# Side chain choices for a minibinder against an Aeromonas DUF559 protein

A lone tryptophan marked this site on a DUF559 domain-containing protein from Aeromonas, along with a leucine-rich helix and a short strand. The binder was a helical minibinder of 66 residues. Every structure and every effect on binding below came from computation, not from an experiment.

Target sequence: MRTHPFARRMRREATLAEQKLWLQLRDRRLAGVKFRRQMPIGPYIVDFISLEQRLIIEVDGSQHNEPAGRQHDGARTAYLNQQGFRVIRVWNNDVLSRMEAVLELLLLSLR

Starting binder: MKLSIKELKEIFLKAAKVAKAFGSPIMYRYFLNEAENADTKEQLYDAVKLFKKYLKLQEKRMKEAQ

Folding the sequences together gives this model.
């Protein structure tokens, strides 16, 4: 069964945004904070996580074409908060076209 | 003191207006999204802390303007 063109395009753009953001987060580039990517936490795999900051960063774009995406985000966030993590979501398009402002938001979220 | 989810969302409608006035489109979108889509108080309280930091940063920037 082949993937619908719209769903495939959206996944590619989300992957590209994740890659671009990782280039800014890797090697302690954001305020000296250690981030890891694609880390499993309970039933979820989070895009980026700092254990020392107890901060999870999610690139929001994987939920765009899902009718129940908003409801799933709430349960996901509640679970991650219960595990002691703060969750910041950034839009796929903002990572791709407004990285400096995304990094400002993330810097504000650090302790 | 417990604010309801509705009361917390009203805070973020105001936060979005503040971010728009400062010309901060990412912060505007972030606060508007929290007002529209947040489902847990933990999510909303985290956003309140961020809004307070945002206000402090804007205050500092105004003092440091050349």
């Amino acid at each position: 069964m082949r993937t619908h063109p719209f769903a495939r395009r959206m996944r590619r753009e989300a992957t590209l945004a994740e890659q671009k953001l990782w280039l800014q987060l890797r090697d302690r580039r954001l305020a000296g904070v250690k981030f890891r990517r694609q880390m499993p936490i309970g039933p979820y795999i989070v895009d980026f996580i700092s254990l020392e900051q107890r901060l999870i960063i999610e690139v929001d774009g994987s939920q765009h074409n899902e009718p129940a995406g908003r409801q799933h985000d709430g349960a996901r966030t509640a679970y991650l908060n219960q595990q002691g993590f703060r969750v910041i979501r950034v839009w796929n398009n903002d990572v791709l076209s407004r990285m400096e402002a995304v990094l400002e938001l993330l810097l504000l979220s650090l302790r | 003191m417990k604010l309801s989810i509705k009361e917390l969302k009203e805070i973020f409608l105001k936060a979005a207006k503040v971010a728009k006035a400062f010309g901060s489109p990412i912060m505007y979108r972030y606060f508007l999204n929290e007002a529209e889509n947040a489902d847990t108080k933990e999510q909303l309280y985290d956003a309140v802390k961020l809004f307070k930091k945002y206000l402090k940063l804007q205050e500092k920037r105004m003092k440091e303007a050349q």

The binder's second and third helices faced the target. Each variant was made from the current lead, meaning the best design up to that point, and compared with it.

## Helix 3 along the target's strand and helix

The first mutation was binder Glu42 to Phe, early in helix 3, where the glutamate had no stable partner on the target. Predicted binding rose sharply, and this variant became the current lead. The ring lay against target Asn81, Gly84, Phe85 and Arg86, while binder Thr40 gained a hydrogen bond to target Asn81 and binder Gln43 gained one to the backbone of target Val87. The broad ring probably helped seat its polar neighbours.

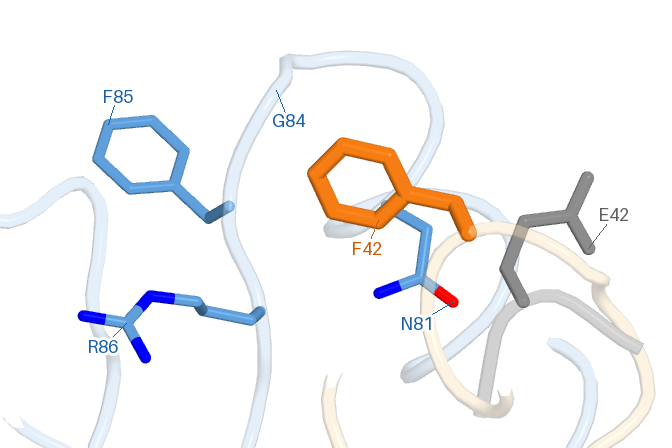
Glu42 to Phe, with the old side chain gray, the new one orange, and target Asn81, Gly84, Phe85 and Arg86 blue. Dashes in these pictures mark polar contacts in a single prediction; some don't hold up in repeat predictions, and the text doesn't count them.

Binder Gln43 to Asn shortened a residue that touched target Thr77 and Val87 and hydrogen-bonded to Asn81 and the Val87 backbone. The prediction classed this mutant as affinity-reducing. Asn43 only grazed target Arg111, and binder Thr40 lost its hydrogen bond too, suggesting that the network needed glutamine's reach.

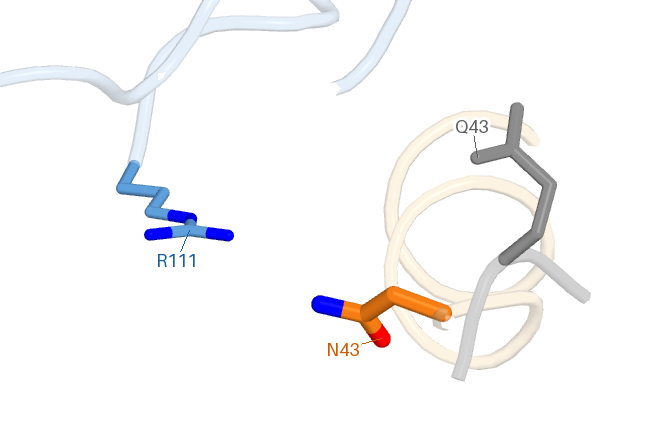
Gln43 to Asn near target Arg111, with the old binder overlaid on the new pose.

Farther along helix 3, Leu57 to Phe enlarged a side chain that rested on target Glu104. If this mutation was introduced, binding was expected to weaken. The ring kept Glu104 and added target Leu108, so the contacts did not explain the loss.

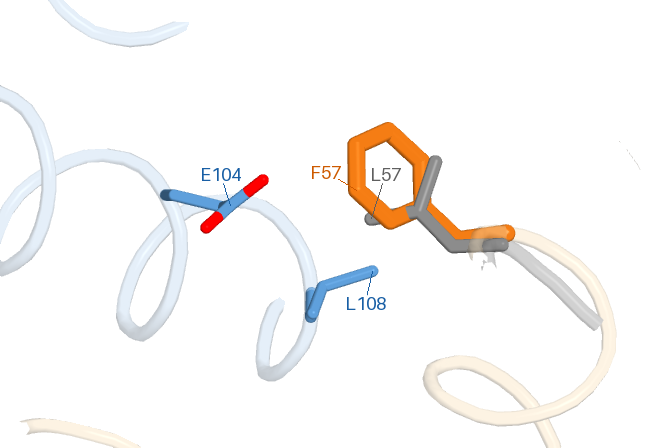
Leu57 to Phe, with target Glu104 and Leu108.

Leu50 to Ala trimmed a residue in the middle of helix 3 that nestled among target Leu105, Leu108 and Ser109. With alanine present, the binder's predicted hold loosened greatly. No reliable bound arrangement emerged, probably because a methyl group could not fill this largely hydrophobic patch.

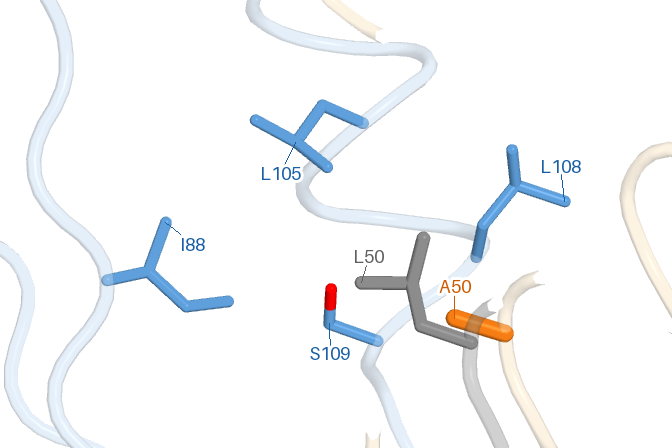
Leu50 to Ala, with target Ile88, Leu105, Leu108 and Ser109.

Binder Phe42 to Met replaced the ring covering target Asn81 and Gly84 through Arg86. When it was introduced, the modelled complex was weaker. Methionine kept the other partners but missed Arg86, and binder Gln43 slipped off target Thr77. A flexible chain apparently covered this surface less well than a flat ring.

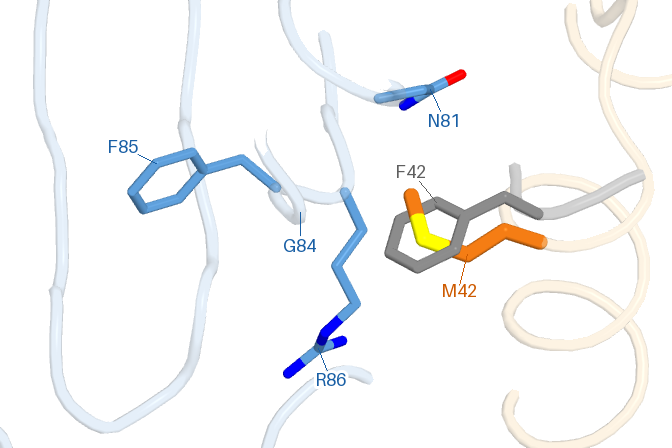
Phe42 to Met, with target Asn81, Gly84, Phe85 and Arg86.

Binder Leu57 to Gly removed the side chain that leaned on target Glu104. Against the current lead, it was predicted to lose on binding. Glycine made no lasting contact, and its flexibility may also have destabilized the helix.

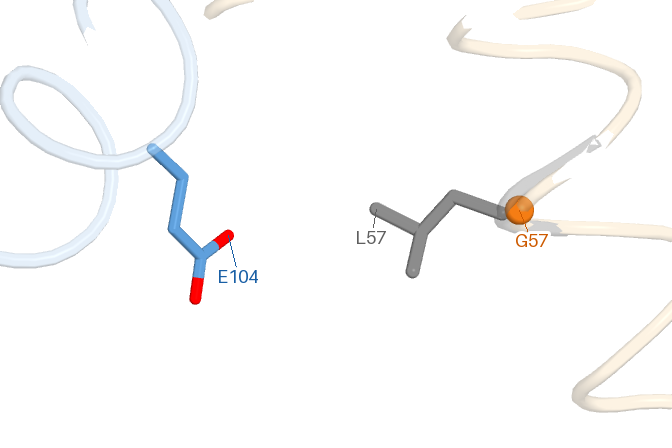
Leu57 to Gly, with target Glu104.

## The connecting loop and its flanking helices

Thr40 to Ile changed the binder loop residue that touched target Ala78 and hydrogen-bonded to Asn81. Computed binding dropped steeply. Isoleucine still met Asn81 but left Ala78, and binder Gln43 lost target Thr77. The missing hydroxyl was the likely cause, and a new salt bridge from binder Glu36 to target Arg70 did not compensate.

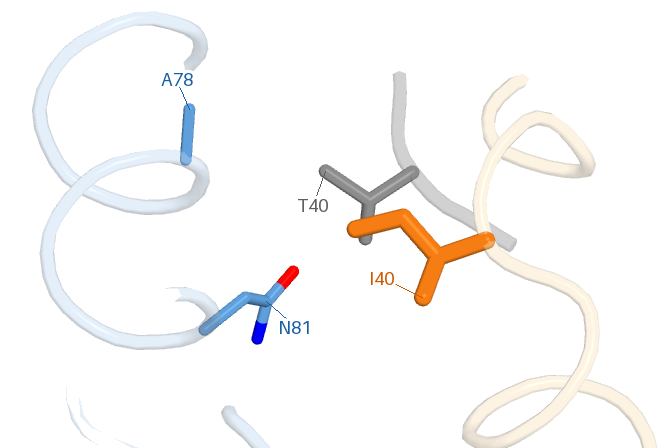
Thr40 to Ile, with target Ala78 and Asn81.

Asn33 to Thr and Glu36 to Asp came together in binder helix 2, where Asn33 had brushed target Arg89 and Glu36 had no consistent partner. This mutant was predicted to be strongly affinity-reducing. Neither new residue engaged the target, so the contacts left the loss unexplained. Both favor helices less than those they replaced, which may have mattered, but neither was tested alone.

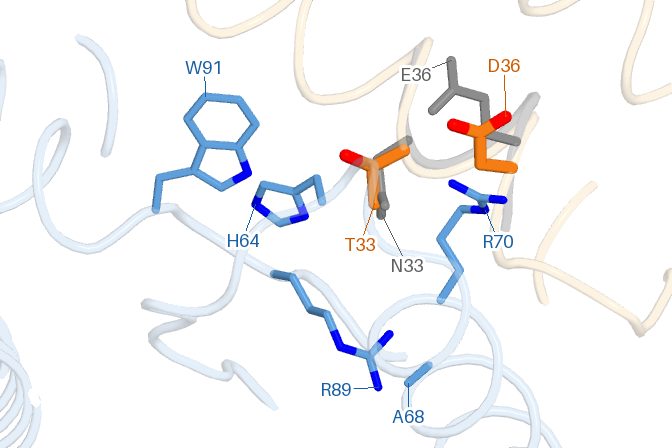
Asn33 to Thr and Glu36 to Asp, with target His64, Ala68, Arg70, Arg89 and Trp91.

Binder Leu50 to Phe was paired with Leu57 to Ala. The first leucine had touched target Leu105, Leu108 and Ser109, and the second Glu104. If both mutations went in, binding was expected to weaken severely. The binder could not be placed with confidence. Crowding at position 50 was plausible, though lost packing at 57 could have contributed.

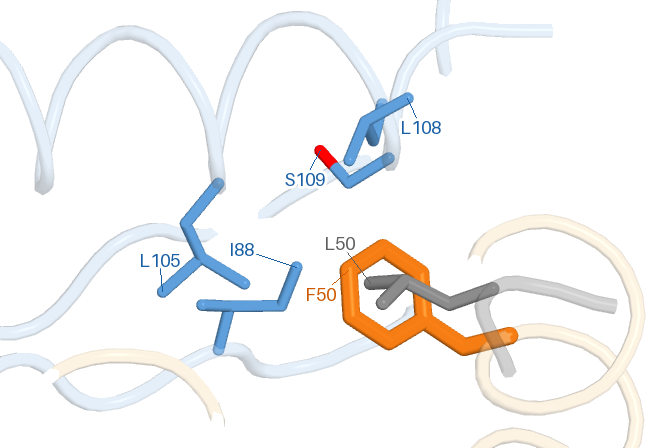
Leu50 to Phe, with target Ile88, Leu105, Leu108 and Ser109.

Binder Phe42 to Lys put a positive charge where the ring had met target Asn81, Gly84, Phe85 and Arg86. With lysine there, the modelled hold was far looser. Lys42 found no steady partner, and binder Asp46 lost its salt bridge to target Arg86. Lysine presumably lacked the ring's packing surface and may have been repelled by that arginine.

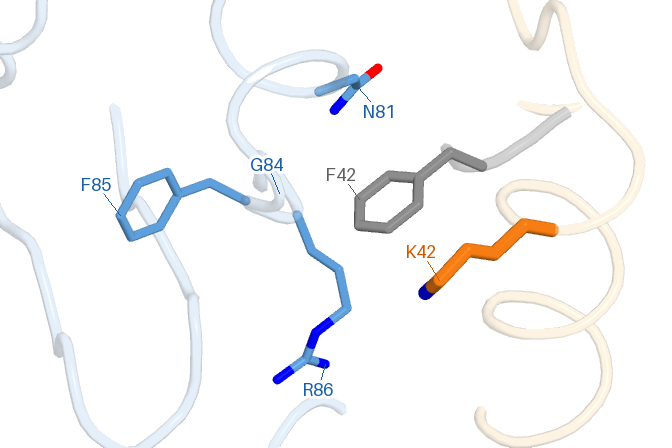
Phe42 to Lys, with target Asn81, Gly84, Phe85 and Arg86.

## Around the target's C-terminal helix

In binder helix 2, Ile26 to Val shortened a residue surrounded by target Asp94, Arg98, Ala101, Val102 and Leu105. When valine was introduced, the predicted complex was tighter, and this variant became the current lead. Valine kept the same partners, so the contacts offered no explanation, although the smaller side chain may have fitted more comfortably.

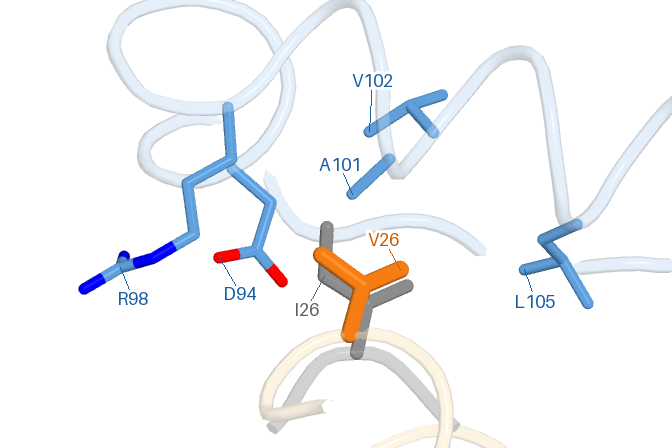
Ile26 to Val, with target Asp94, Arg98, Ala101, Val102 and Leu105.

Tyr54 to Met replaced a helix 3 ring that lay on target Leu108. Against the current lead, it lost on predicted binding. Methionine only skimmed Leu108, although binder Leu57 now reached that leucine and binder Met27 reached target Glu104. Those additions apparently could not replace the ring's packing.

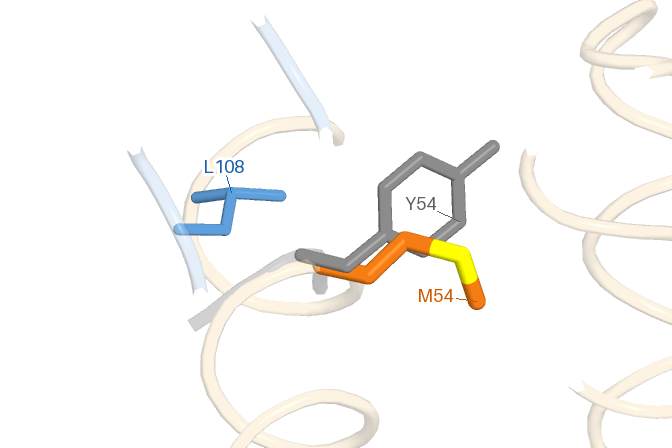
Tyr54 to Met, with target Leu108.

Binder Leu57 to Phe was tried again, now alongside Val26, with the leucine still resting on target Glu104. Computed binding dropped. The ring touched Glu104, but binder Arg61 lost its salt bridge to that glutamate, so the added bulk may have disturbed the local fit.

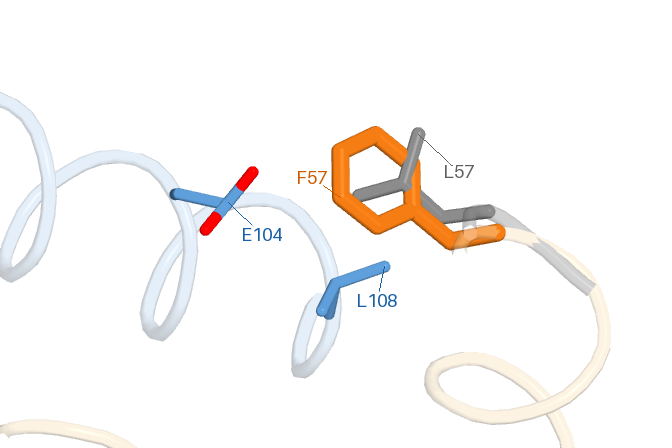
Leu57 to Phe, with target Glu104 and Leu108.

Asp46 to His and Leu50 to Trp were combined in helix 3. The aspartate had formed a salt bridge with target Arg86, and the leucine had met Leu105, Leu108 and Ser109. The prediction classed the pair as strongly affinity-reducing. His46 touched Arg86 without the salt bridge, while Trp50 met target Ile88 and Ser109 but neither leucine. Lost charge pairing, displaced packing or both could have been responsible.

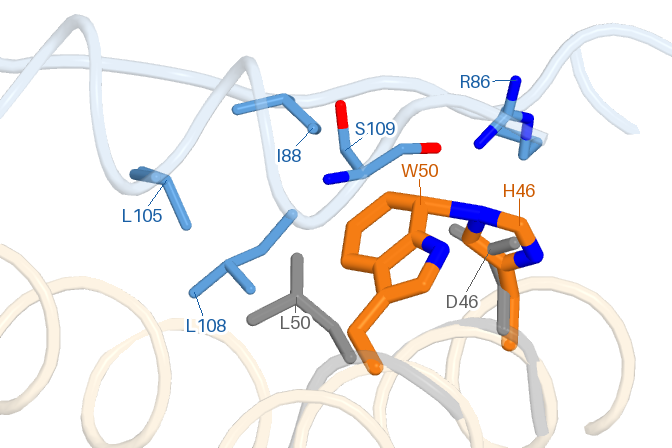
Asp46 to His and Leu50 to Trp, with target Arg86, Ile88, Leu105, Leu108 and Ser109.

Met27 to Pro altered a helix 2 residue lying against target Leu105 and Leu108. If proline was introduced, binding was expected to weaken. It scarcely reached Leu105, although binder Leu57 picked up Leu108. Proline's short reach and missing backbone amide hydrogen probably suited this helical position poorly.

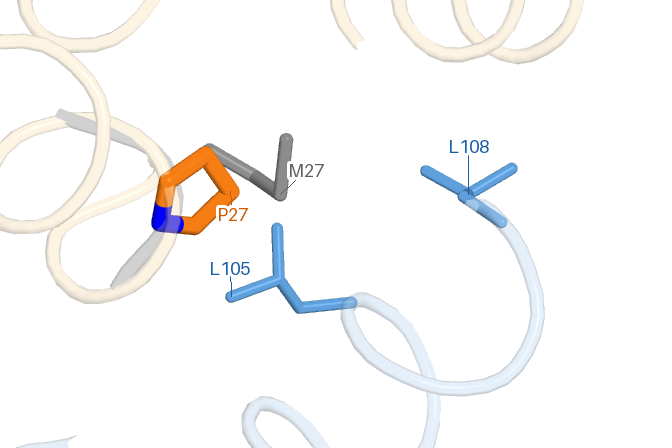
Met27 to Pro, with target Leu105 and Leu108.

Glu34 to Val in helix 2 accompanied Leu50 to Ile in helix 3. The glutamate had just brushed target Val87, while the leucine sat among Leu105, Leu108 and Ser109. With both mutations present, the predicted hold tightened, and both were kept. Val34 made no persistent contact, and Ile50 retained Leu108 and Ser109 but not Leu105. The contacts did not explain the gain, and neither mutation could be credited alone.

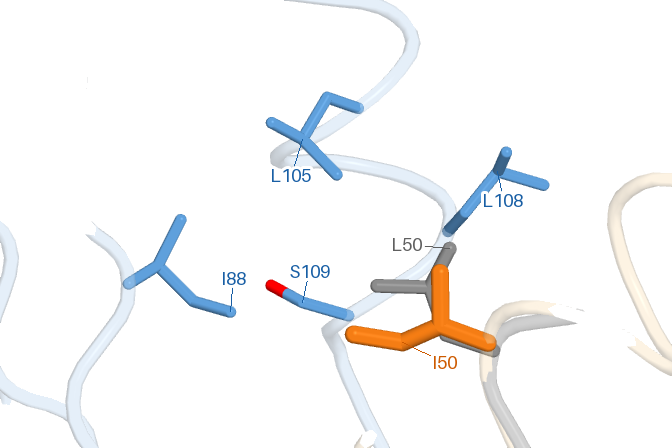
Leu50 to Ile, with target Ile88, Leu105, Leu108 and Ser109.

## The whole interface

That last variant ranked best overall, with predicted binding far above the starting design's and a confidently modelled interface. It carried Ile26 to Val, Glu34 to Val, Glu42 to Phe and Leu50 to Ile.

Final binder: MKLSIKELKEIFLKAAKVAKAFGSPVMYRYFLNVAENADTKFQLYDAVKIFKKYLKLQEKRMKEAQ

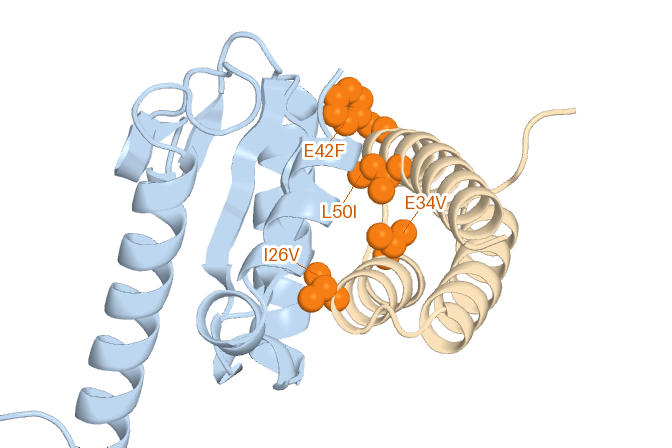
The final complex, with the target pale blue, the binder pale orange and side chains that differ from the start as orange spheres.

Around target Asn81 and the nearby strand, the predictions favored an aromatic ring at binder position 42, where Phe beat Met and far outranked Glu or Lys. Beside it, they favored the hydrogen bonds of binder Thr40 and Gln43.

Along the target's C-terminal helix, they favored well-fitted hydrophobic side chains on the binder: Val at 26, Met at 27, Tyr at 54, Leu at 57 and a medium-sized aliphatic residue at 50 (Leu, or Ile together with Val34). The best model also held salt bridges from binder Arg29, Asp46 and Arg61 to target Asp94, Arg86 and Glu104, respectively. Binder Arg29 lay on the target's Trp91, binder Tyr30 covered target Ile88 and Leu105, and binder Lys53 hydrogen-bonded to the backbone at the end of the target helix, though no variant isolated these five binder residues.

The predictions argued against a charge at binder position 42, losing the hydroxyl at 40, shortening Gln43, and placing proline at 27 or glycine at 57. They also disfavored the Thr33 and Asp36 pair, alanine at 50, and every variant with an aromatic ring at 50 or 57.